# Mutating a minibinder against a 14-3-3 protein

Target, a eukaryotic 14-3-3 domain-containing protein: MSVNASSETYLERVGIVDKSREAYQAAFDISTENMQPTHPIRLGLALNFSVFYYEILGSREQACELAKKAFDDAIAELDQLTEDSYKDSTLIMQLLRDNLTLWTSDNTEETEEGREN

Starting binder, 68 residues: QLEELLDKLEKALAFFEIFFGDEDVREFAEEVEKSLEEMKGMSPEERTRELIRLFRELNAVYMRRRRR

Predicted starting complex, target first:
């Protein structure tokens, strides 16, 4: 049982990850407080933050919840899209849906083939 | 506000350079840092467009890594 530089580097990485999480959360809160659900910045931030949850924090459930809520909120107000943002917003909504499909496939739809990880 | 949001995003995205120091992510992290720096000289509307582009590219890189 040897303590090496990996242990200290690991703690530094956990600290960096937590600061990134705080920054993502702060940015996300600003977007939800100041932007409509269909705003492309709000959607893009939700997209990015959800990937961070999935890949960095390892929290599939929170990643899916965040992406799904952002998508559903945008769908509920889809008729408020403007011509200026329509292409950007719908594209990002498609990306949210793609990630949700991928993440759901990783967990449930692969049981029949036993390919889940 | 928008400027505060940009500041938080810059801090949030910095982890790509530090946490994933391998070749697969390092080049992309450098592109992200360059884009964030260029946005400081842009108008609010230009910054919004660039952020949207950045979000799309970040996800595209992620999707390629997942398949690879």

The site lay mostly on target helices. The binder's first helix ran along target residues Arg13 to Ser31, while its third met a largely nonpolar stretch from Pro40 to Ile56 and a neighboring surface around Leu91.

All structures and binding outcomes here were computed, and none was measured. Each trial mutated the reference, meaning the best binder so far, initially the starting sequence.

## Trial 1: Arg56Phe + Met63Arg

Predicted affinity increased, and this pair entered the reference. In the third helix, Arg56 had touched only target Leu91, whereas Phe56 also reached Ile92 and Leu95. An aromatic ring plausibly suited this aliphatic patch better than a charged group. Position 63 traded packing on target Leu102 for a hydrogen bond to Asn99. Neither mutation was tested alone.

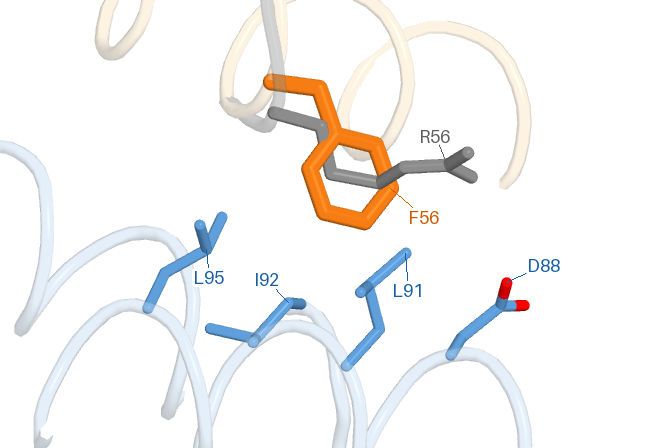
Arg56Phe near target Asp88, Leu91, Ile92 and Leu95, with the old side chain gray, the new one orange and target residues blue. Throughout, dashed lines are the polar contacts of just the one model drawn; the text goes by what most predictions agree on, which may be fewer bonds.

## Trial 2: Leu5Ile + Phe15Tyr + Phe55Trp

These mutations decreased predicted affinity and were dropped. In the first helix, Ile5 kept target Ile30 but exchanged Ser31 and Leu45 for Met35, while Tyr15 left Ser20, Phe52 and Ile56 for Ile16. In the third, Trp55 met the same target residues as Phe55: Ile41, Gly44, Leu45 and Asn48. Its larger ring added no partners and may have fitted awkwardly.

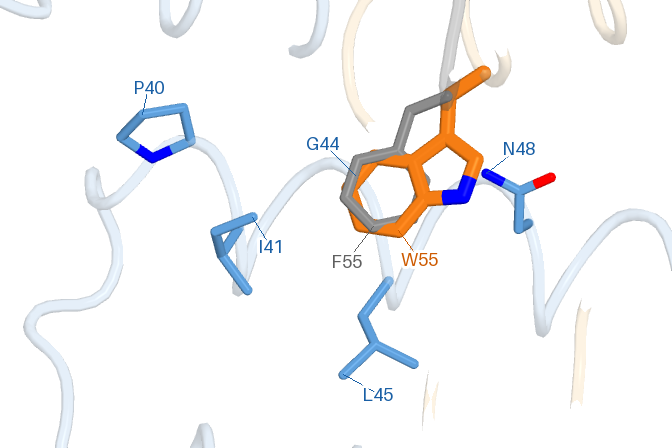
Phe55Trp beside target Ile41, Gly44, Leu45 and Asn48.

## Trial 3: Phe19Tyr + Phe55Asn + Asn59Trp

Predicted affinity decreased sharply, and the reference stood. The binder could not be placed reliably, so its new contacts were unknown. Previously, Phe19 had touched target Val17 and Ile56, Phe55 had covered the surface around Gly44, and Asn59 had rested on Leu47. A polar amide at 55 probably matched that nonpolar surface poorly, and tryptophan at 59 may have been too bulky.

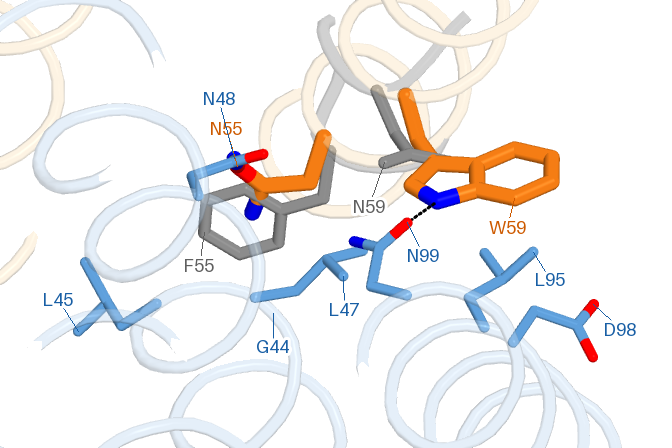
Asn59Trp and Phe55Asn with target Gly44, Leu45, Leu47, Asn48 and Asn99.

## Trial 4: Leu5Pro + Phe20Arg

The pair was rejected after a decrease in predicted affinity. Pro5 touched target Ile30 and Met35 but gave up Ser31 and Leu45. Proline also lacks the backbone hydrogen that helices use for bonding, so it may have disturbed the first helix. Phe20 had leaned on target Ile56, while Arg20 found no lasting partner. Farther away, binder Arg66 lost its salt bridge to target Glu55.

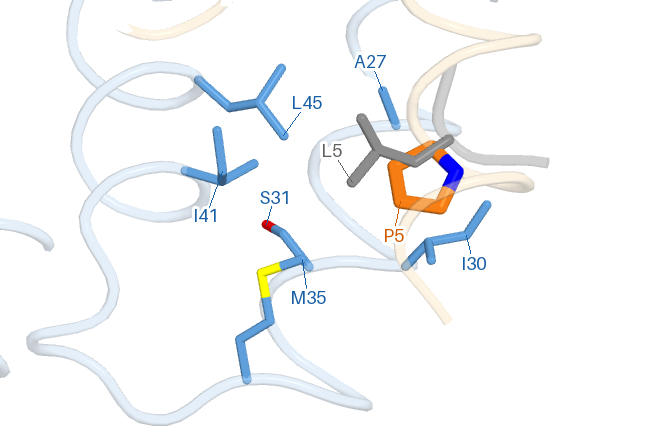
Leu5Pro among target Ile30, Ser31, Met35 and Leu45.

## Trial 5: Lys8Ala

This single mutation decreased predicted affinity, so Lys8 stayed. Lysine had lain across target Ala26 and Ala27, a shallow surface that its long hydrocarbon stem could cover. Ala8 touched Ala23 and Ala27 instead, and binder Ala12 lost its backbone hydrogen bond to target Ser20. The cost may have come from a small shift of the helix.

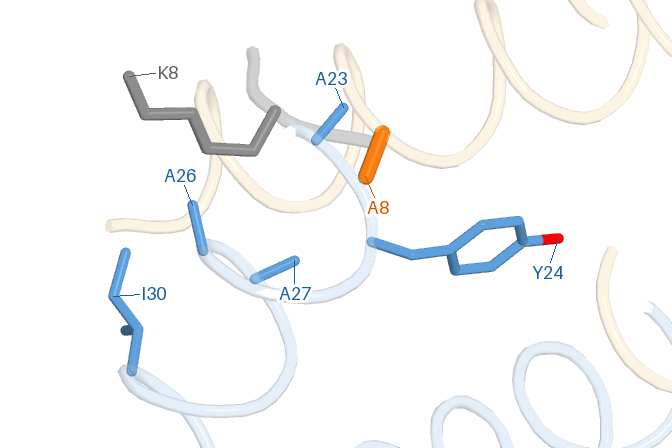
Lys8Ala opposite target Ala23, Ala26 and Ala27.

## Trial 6: Leu5Asn + Leu51Met

A large decrease in predicted affinity ruled out this variant, for which no dependable binding position emerged. Leu5 had nestled against target Ile30, Ser31 and Leu45, and Leu51 in the third helix against Ile41. Methionine preserved nonpolar character, so the likelier problem was asparagine, whose amide is costly to bury without hydrogen-bond partners.

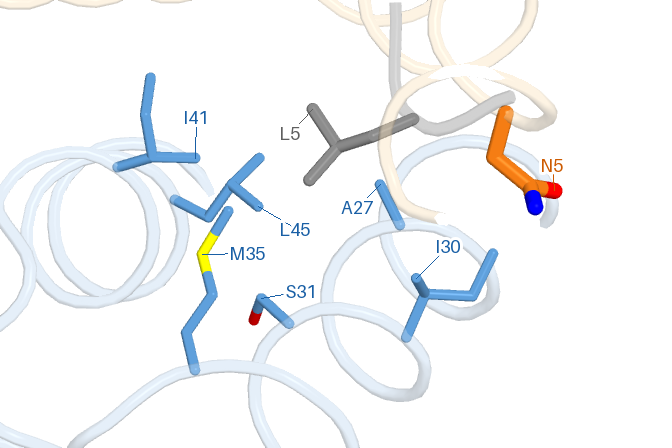
Leu5Asn near target Ile30, Ser31 and Leu45.

## Trial 7: Phe16Glu + Phe55Leu

Predicted affinity increased, making this variant the reference. Leu55 retained target Ile41, Gly44 and Leu45, and a backbone hydrogen bond replaced the packing against Asn48. A compact nonpolar side chain may have let the helices settle together more comfortably. In the first helix, Phe16 had lacked a stable partner, but Glu16 touched target Ile56, while binder Phe15 moved from target Phe52 and Ile56 toward Ile16. Either mutation could have driven the gain.

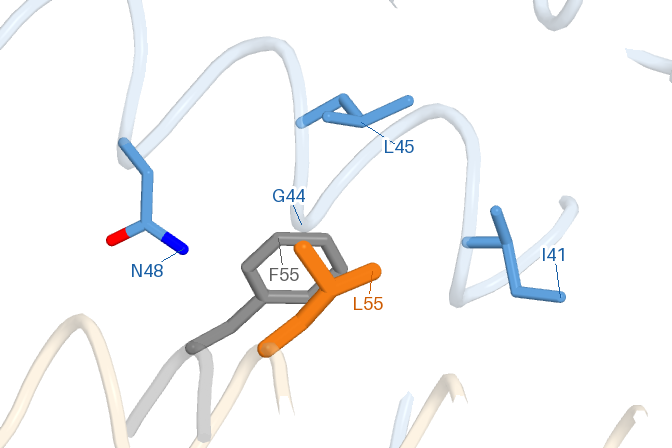
Phe55Leu against target Ile41, Gly44, Leu45 and Asn48.

## Trial 8: Phe56Ile + Asn59Arg

Predicted affinity decreased steeply, and both mutations were discarded. Phe56 had spanned target Asp88, Leu91 and Ile92, but the smaller Ile56 reached only Ile92. Arg59 gained target Leu95 and a hydrogen bond to Asn99, yet lost the side-chain hydrogen bond that Asn59 had made to Asn48. The new contacts apparently did not repay the lost coverage and close polar pairing.

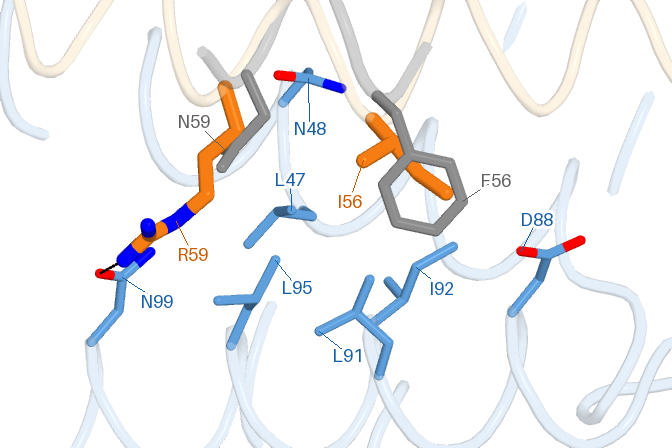
Asn59Arg and Phe56Ile with target Asn48, Asp88, Leu91, Ile92 and Asn99.

## Trial 9: Leu5Phe + Lys8Asp

With this pair, predicted affinity decreased and the reference was retained. Phe5 held target Ala27 and Leu45 but lost Ile30 and Ser31. Asp8, short and poorly suited to a nonpolar surface, left target Ala26 and Ala27 and merely grazed Ala23. Binder Gln1 and Glu4 also lost their target contacts, suggesting that this end of the helix had loosened.

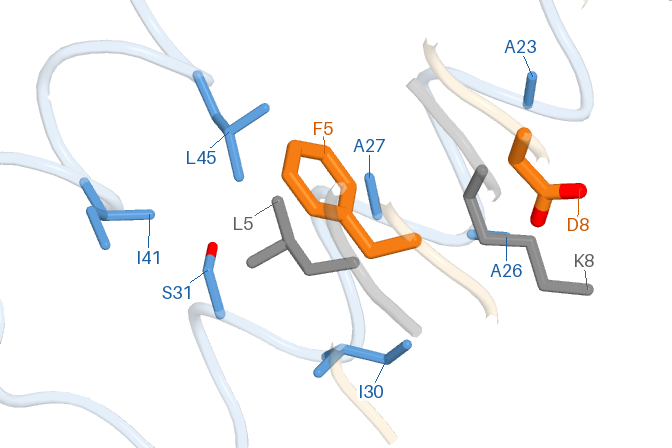
Leu5Phe and Lys8Asp facing target Ala23, Ala26, Ala27, Ile30 and Leu45.

## Trial 10: Phe19Ala

Predicted affinity increased, and Ala19 was carried forward. Phe19, late in the first helix, had rested on target Arg13 and Val17. Ala19 touched target Ile16 and made a backbone hydrogen bond to Arg13, while binder Phe20 took over Val17. Removing the ring probably allowed a closer approach, showing that a side chain can make contacts and still be in the way.

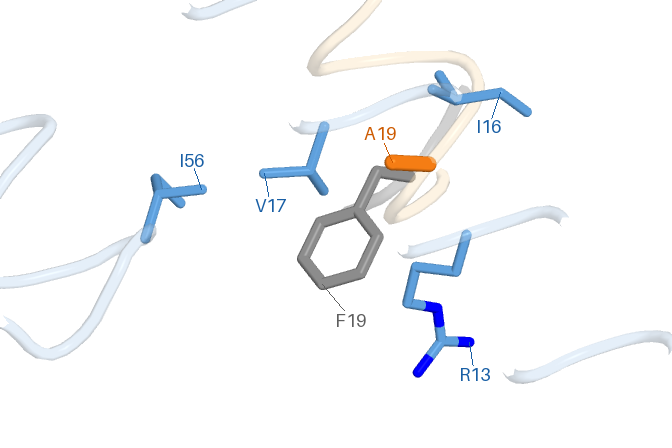
Phe19Ala beside target Arg13, Ile16 and Val17.

## Trial 11: Phe56Trp + Tyr62Phe

The outcome was a decrease in predicted affinity, so neither mutation was kept. Trp56 retained target Leu91 and Ile92, added Leu95 and hydrogen-bonded to Asp88. Farther along the third helix, Phe62 kept target Asn48 and Val51 and gained Phe52, but without a hydroxyl it lost the hydrogen bond to Tyr24. These mixed changes did not clearly explain the decrease.

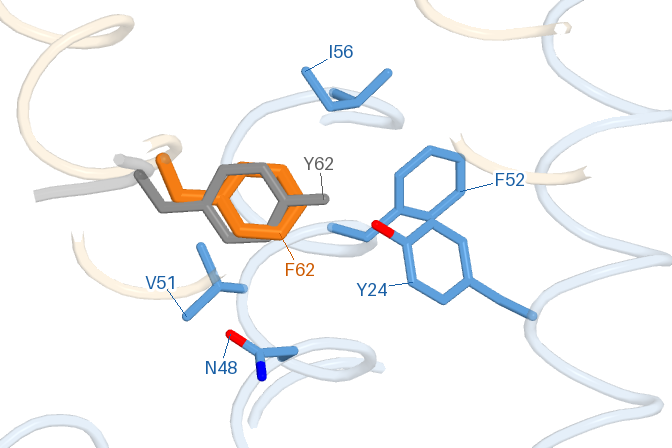
Tyr62Phe among target Tyr24, Asn48, Val51 and Phe52.

## Trial 12: Gln1Met + Leu5Ile + Arg65Met

Together these increased predicted affinity and formed the new reference. At the binder's tip, Gln1 had only brushed target Ile30 and Asn34, whereas Met1 packed against both, perhaps helped by its flexible nonpolar chain. Ile5 kept target Ile30 and Leu45 while releasing Ala27 and Ser31. Position 65 remained marginal, skimming target Ile56, though binder Arg66 added packing on target Glu55. Leu5Ile had also appeared in the unfavorable trial 2, so its own effect remained uncertain.

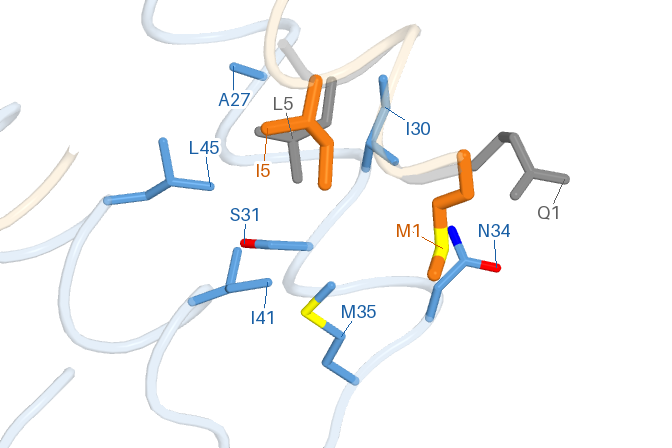
Leu5Ile and Gln1Met near target Ile30, Asn34 and Leu45.

## Trial 13: Leu58Thr

Predicted affinity decreased greatly, and Leu58 remained. Both side chains touched target Asn48, so the direct contacts offered little explanation. Threonine is smaller, more polar and less favorable in helices, and may have weakened the third helix or its packing. Elsewhere, binder Phe56 lost target Asp88 and binder Ala12 lost target Ala23, though binder Glu16 gained contacts.

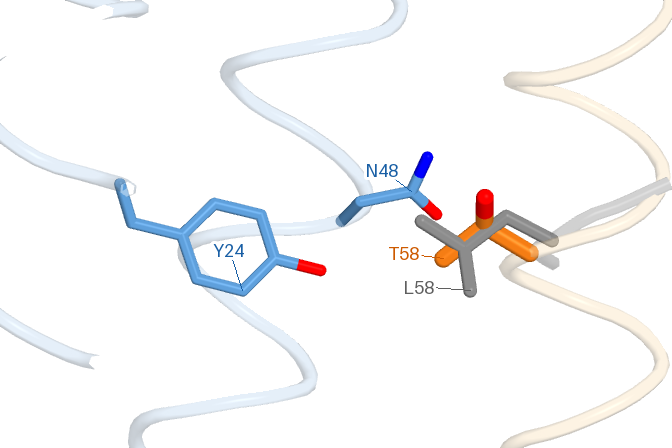
Leu58Thr next to target Tyr24 and Asn48.

## Trial 14: Lys8Ala + Phe15Tyr

Predicted affinity was essentially unchanged, as was the reference. Tyr15 met target Ile16, Lys19 and Ser20 just as Phe15 had. Unlike in trial 5, Ala8 preserved both target Ala26 and Ala27, suggesting that the value of lysine depended on the surrounding sequence.

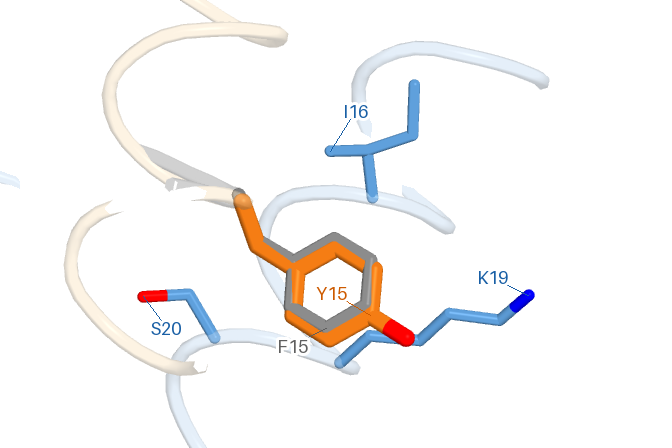
Phe15Tyr against target Ile16, Lys19 and Ser20.

## Trial 15: Phe15Tyr + Phe20Val

This pair left predicted affinity about level and was not adopted. Tyr15 again kept the same partners. Val20 held target Ile56 but no longer reached Arg13 or Val17, hinting that a smaller nonpolar side chain could suffice there.

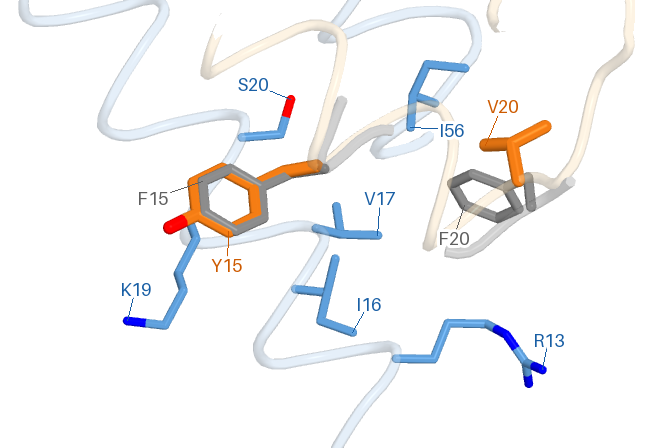
Phe15Tyr and Phe20Val with target Arg13, Ile16, Val17, Ser20 and Ile56.

## Trial 16: Phe15Tyr + Ser35Lys

No appreciable change in predicted affinity followed, and the reference stayed. Position 35, in the second helix, had no persistent target contact as serine or lysine. Tyr15 still lay on target Ile16, Lys19 and Ser20, a partly polar surface that seemed to tolerate the hydroxyl without rewarding it.

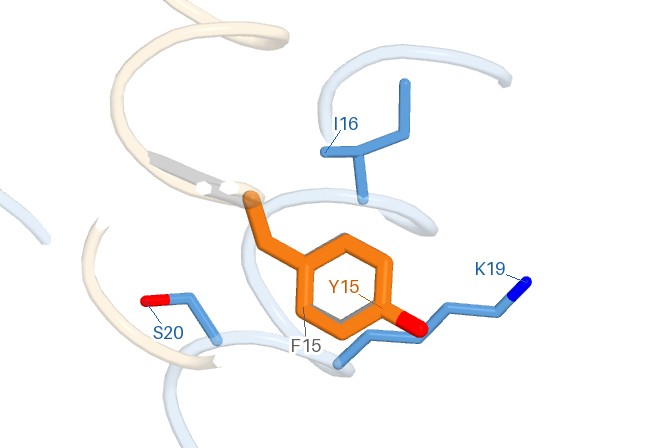
Phe15Tyr alongside target Ile16, Lys19 and Ser20.

## Trial 17: Phe56Trp + Tyr62Leu

Predicted affinity held roughly steady, so the pair was set aside. Trp56 covered target Leu91, Ile92 and Leu95 but left Asp88. Leu62 kept target Asn48 and gained Phe52, while losing Val51 and all contact with Tyr24. The hydrogen bond from binder Tyr62 therefore appeared dispensable here, making its loss a doubtful explanation for trial 11.

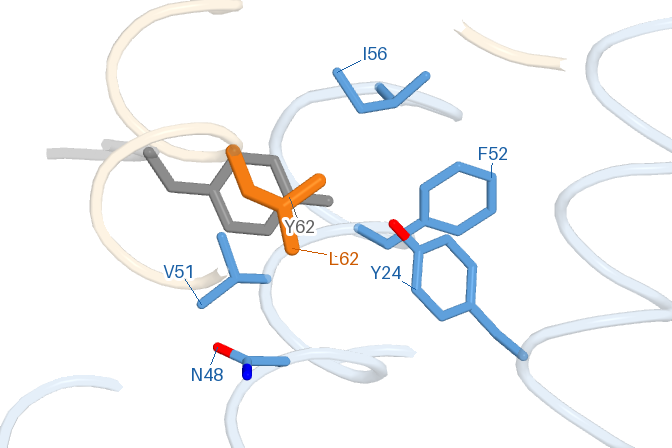
Tyr62Leu among target Tyr24, Asn48, Val51 and Phe52.

## The resulting binder

The best design came from trial 12: MLEEILDKLEKALAFEEIAFGDEDVREFAEEVEKSLEEMKGMSPEERTRELIRLLFELNAVYRRMRRR

It carried Gln1Met + Leu5Ile + Phe16Glu + Phe19Ala + Phe55Leu + Arg56Phe + Met63Arg + Arg65Met. Its predicted affinity was far above that of the starting binder, and its interface was modelled with confidence.

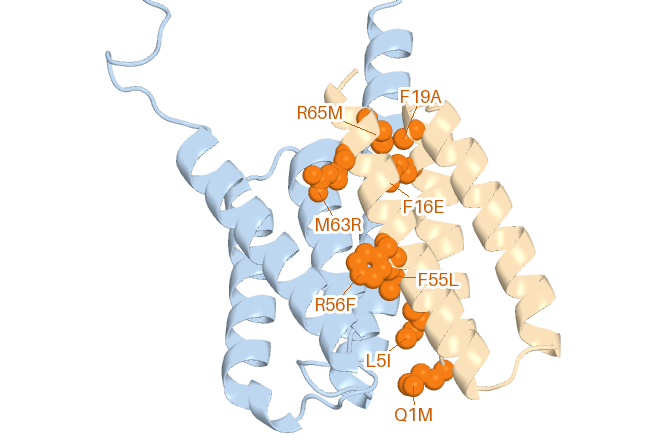
The final complex, with the target pale blue, the binder pale orange and side chains that differ from the start as orange spheres.

## What the predictions favored

On the binder's third helix, the predictions favored leucine at 55 over target Ile41, Gly44 and Leu45, an aromatic ring at 56 against Leu91 and Ile92, and Leu58 and Asn59 beside target Asn48. On the first helix, they favored leucine or isoleucine at 5 between target Ile30 and Leu45, a small residue at 19 near Arg13, and a nonpolar one at 20 against target Ile56. Met1, Glu16, Arg63 and Met65 came with gains but were never tested singly, and Lys8 was the safer choice over target Ala26 and Ala27.

The clearest mutation to avoid was Leu58Thr. Evidence from combinations also weighed against proline, asparagine or phenylalanine at 5, aspartate at 8, arginine at 20, asparagine or tryptophan at 55, isoleucine at 56 and bulky residues at 59. Overall, the predictions favored nonpolar side chains sized to each patch, with room for close hydrogen bonds to target Arg13, Ser20 and Asn48.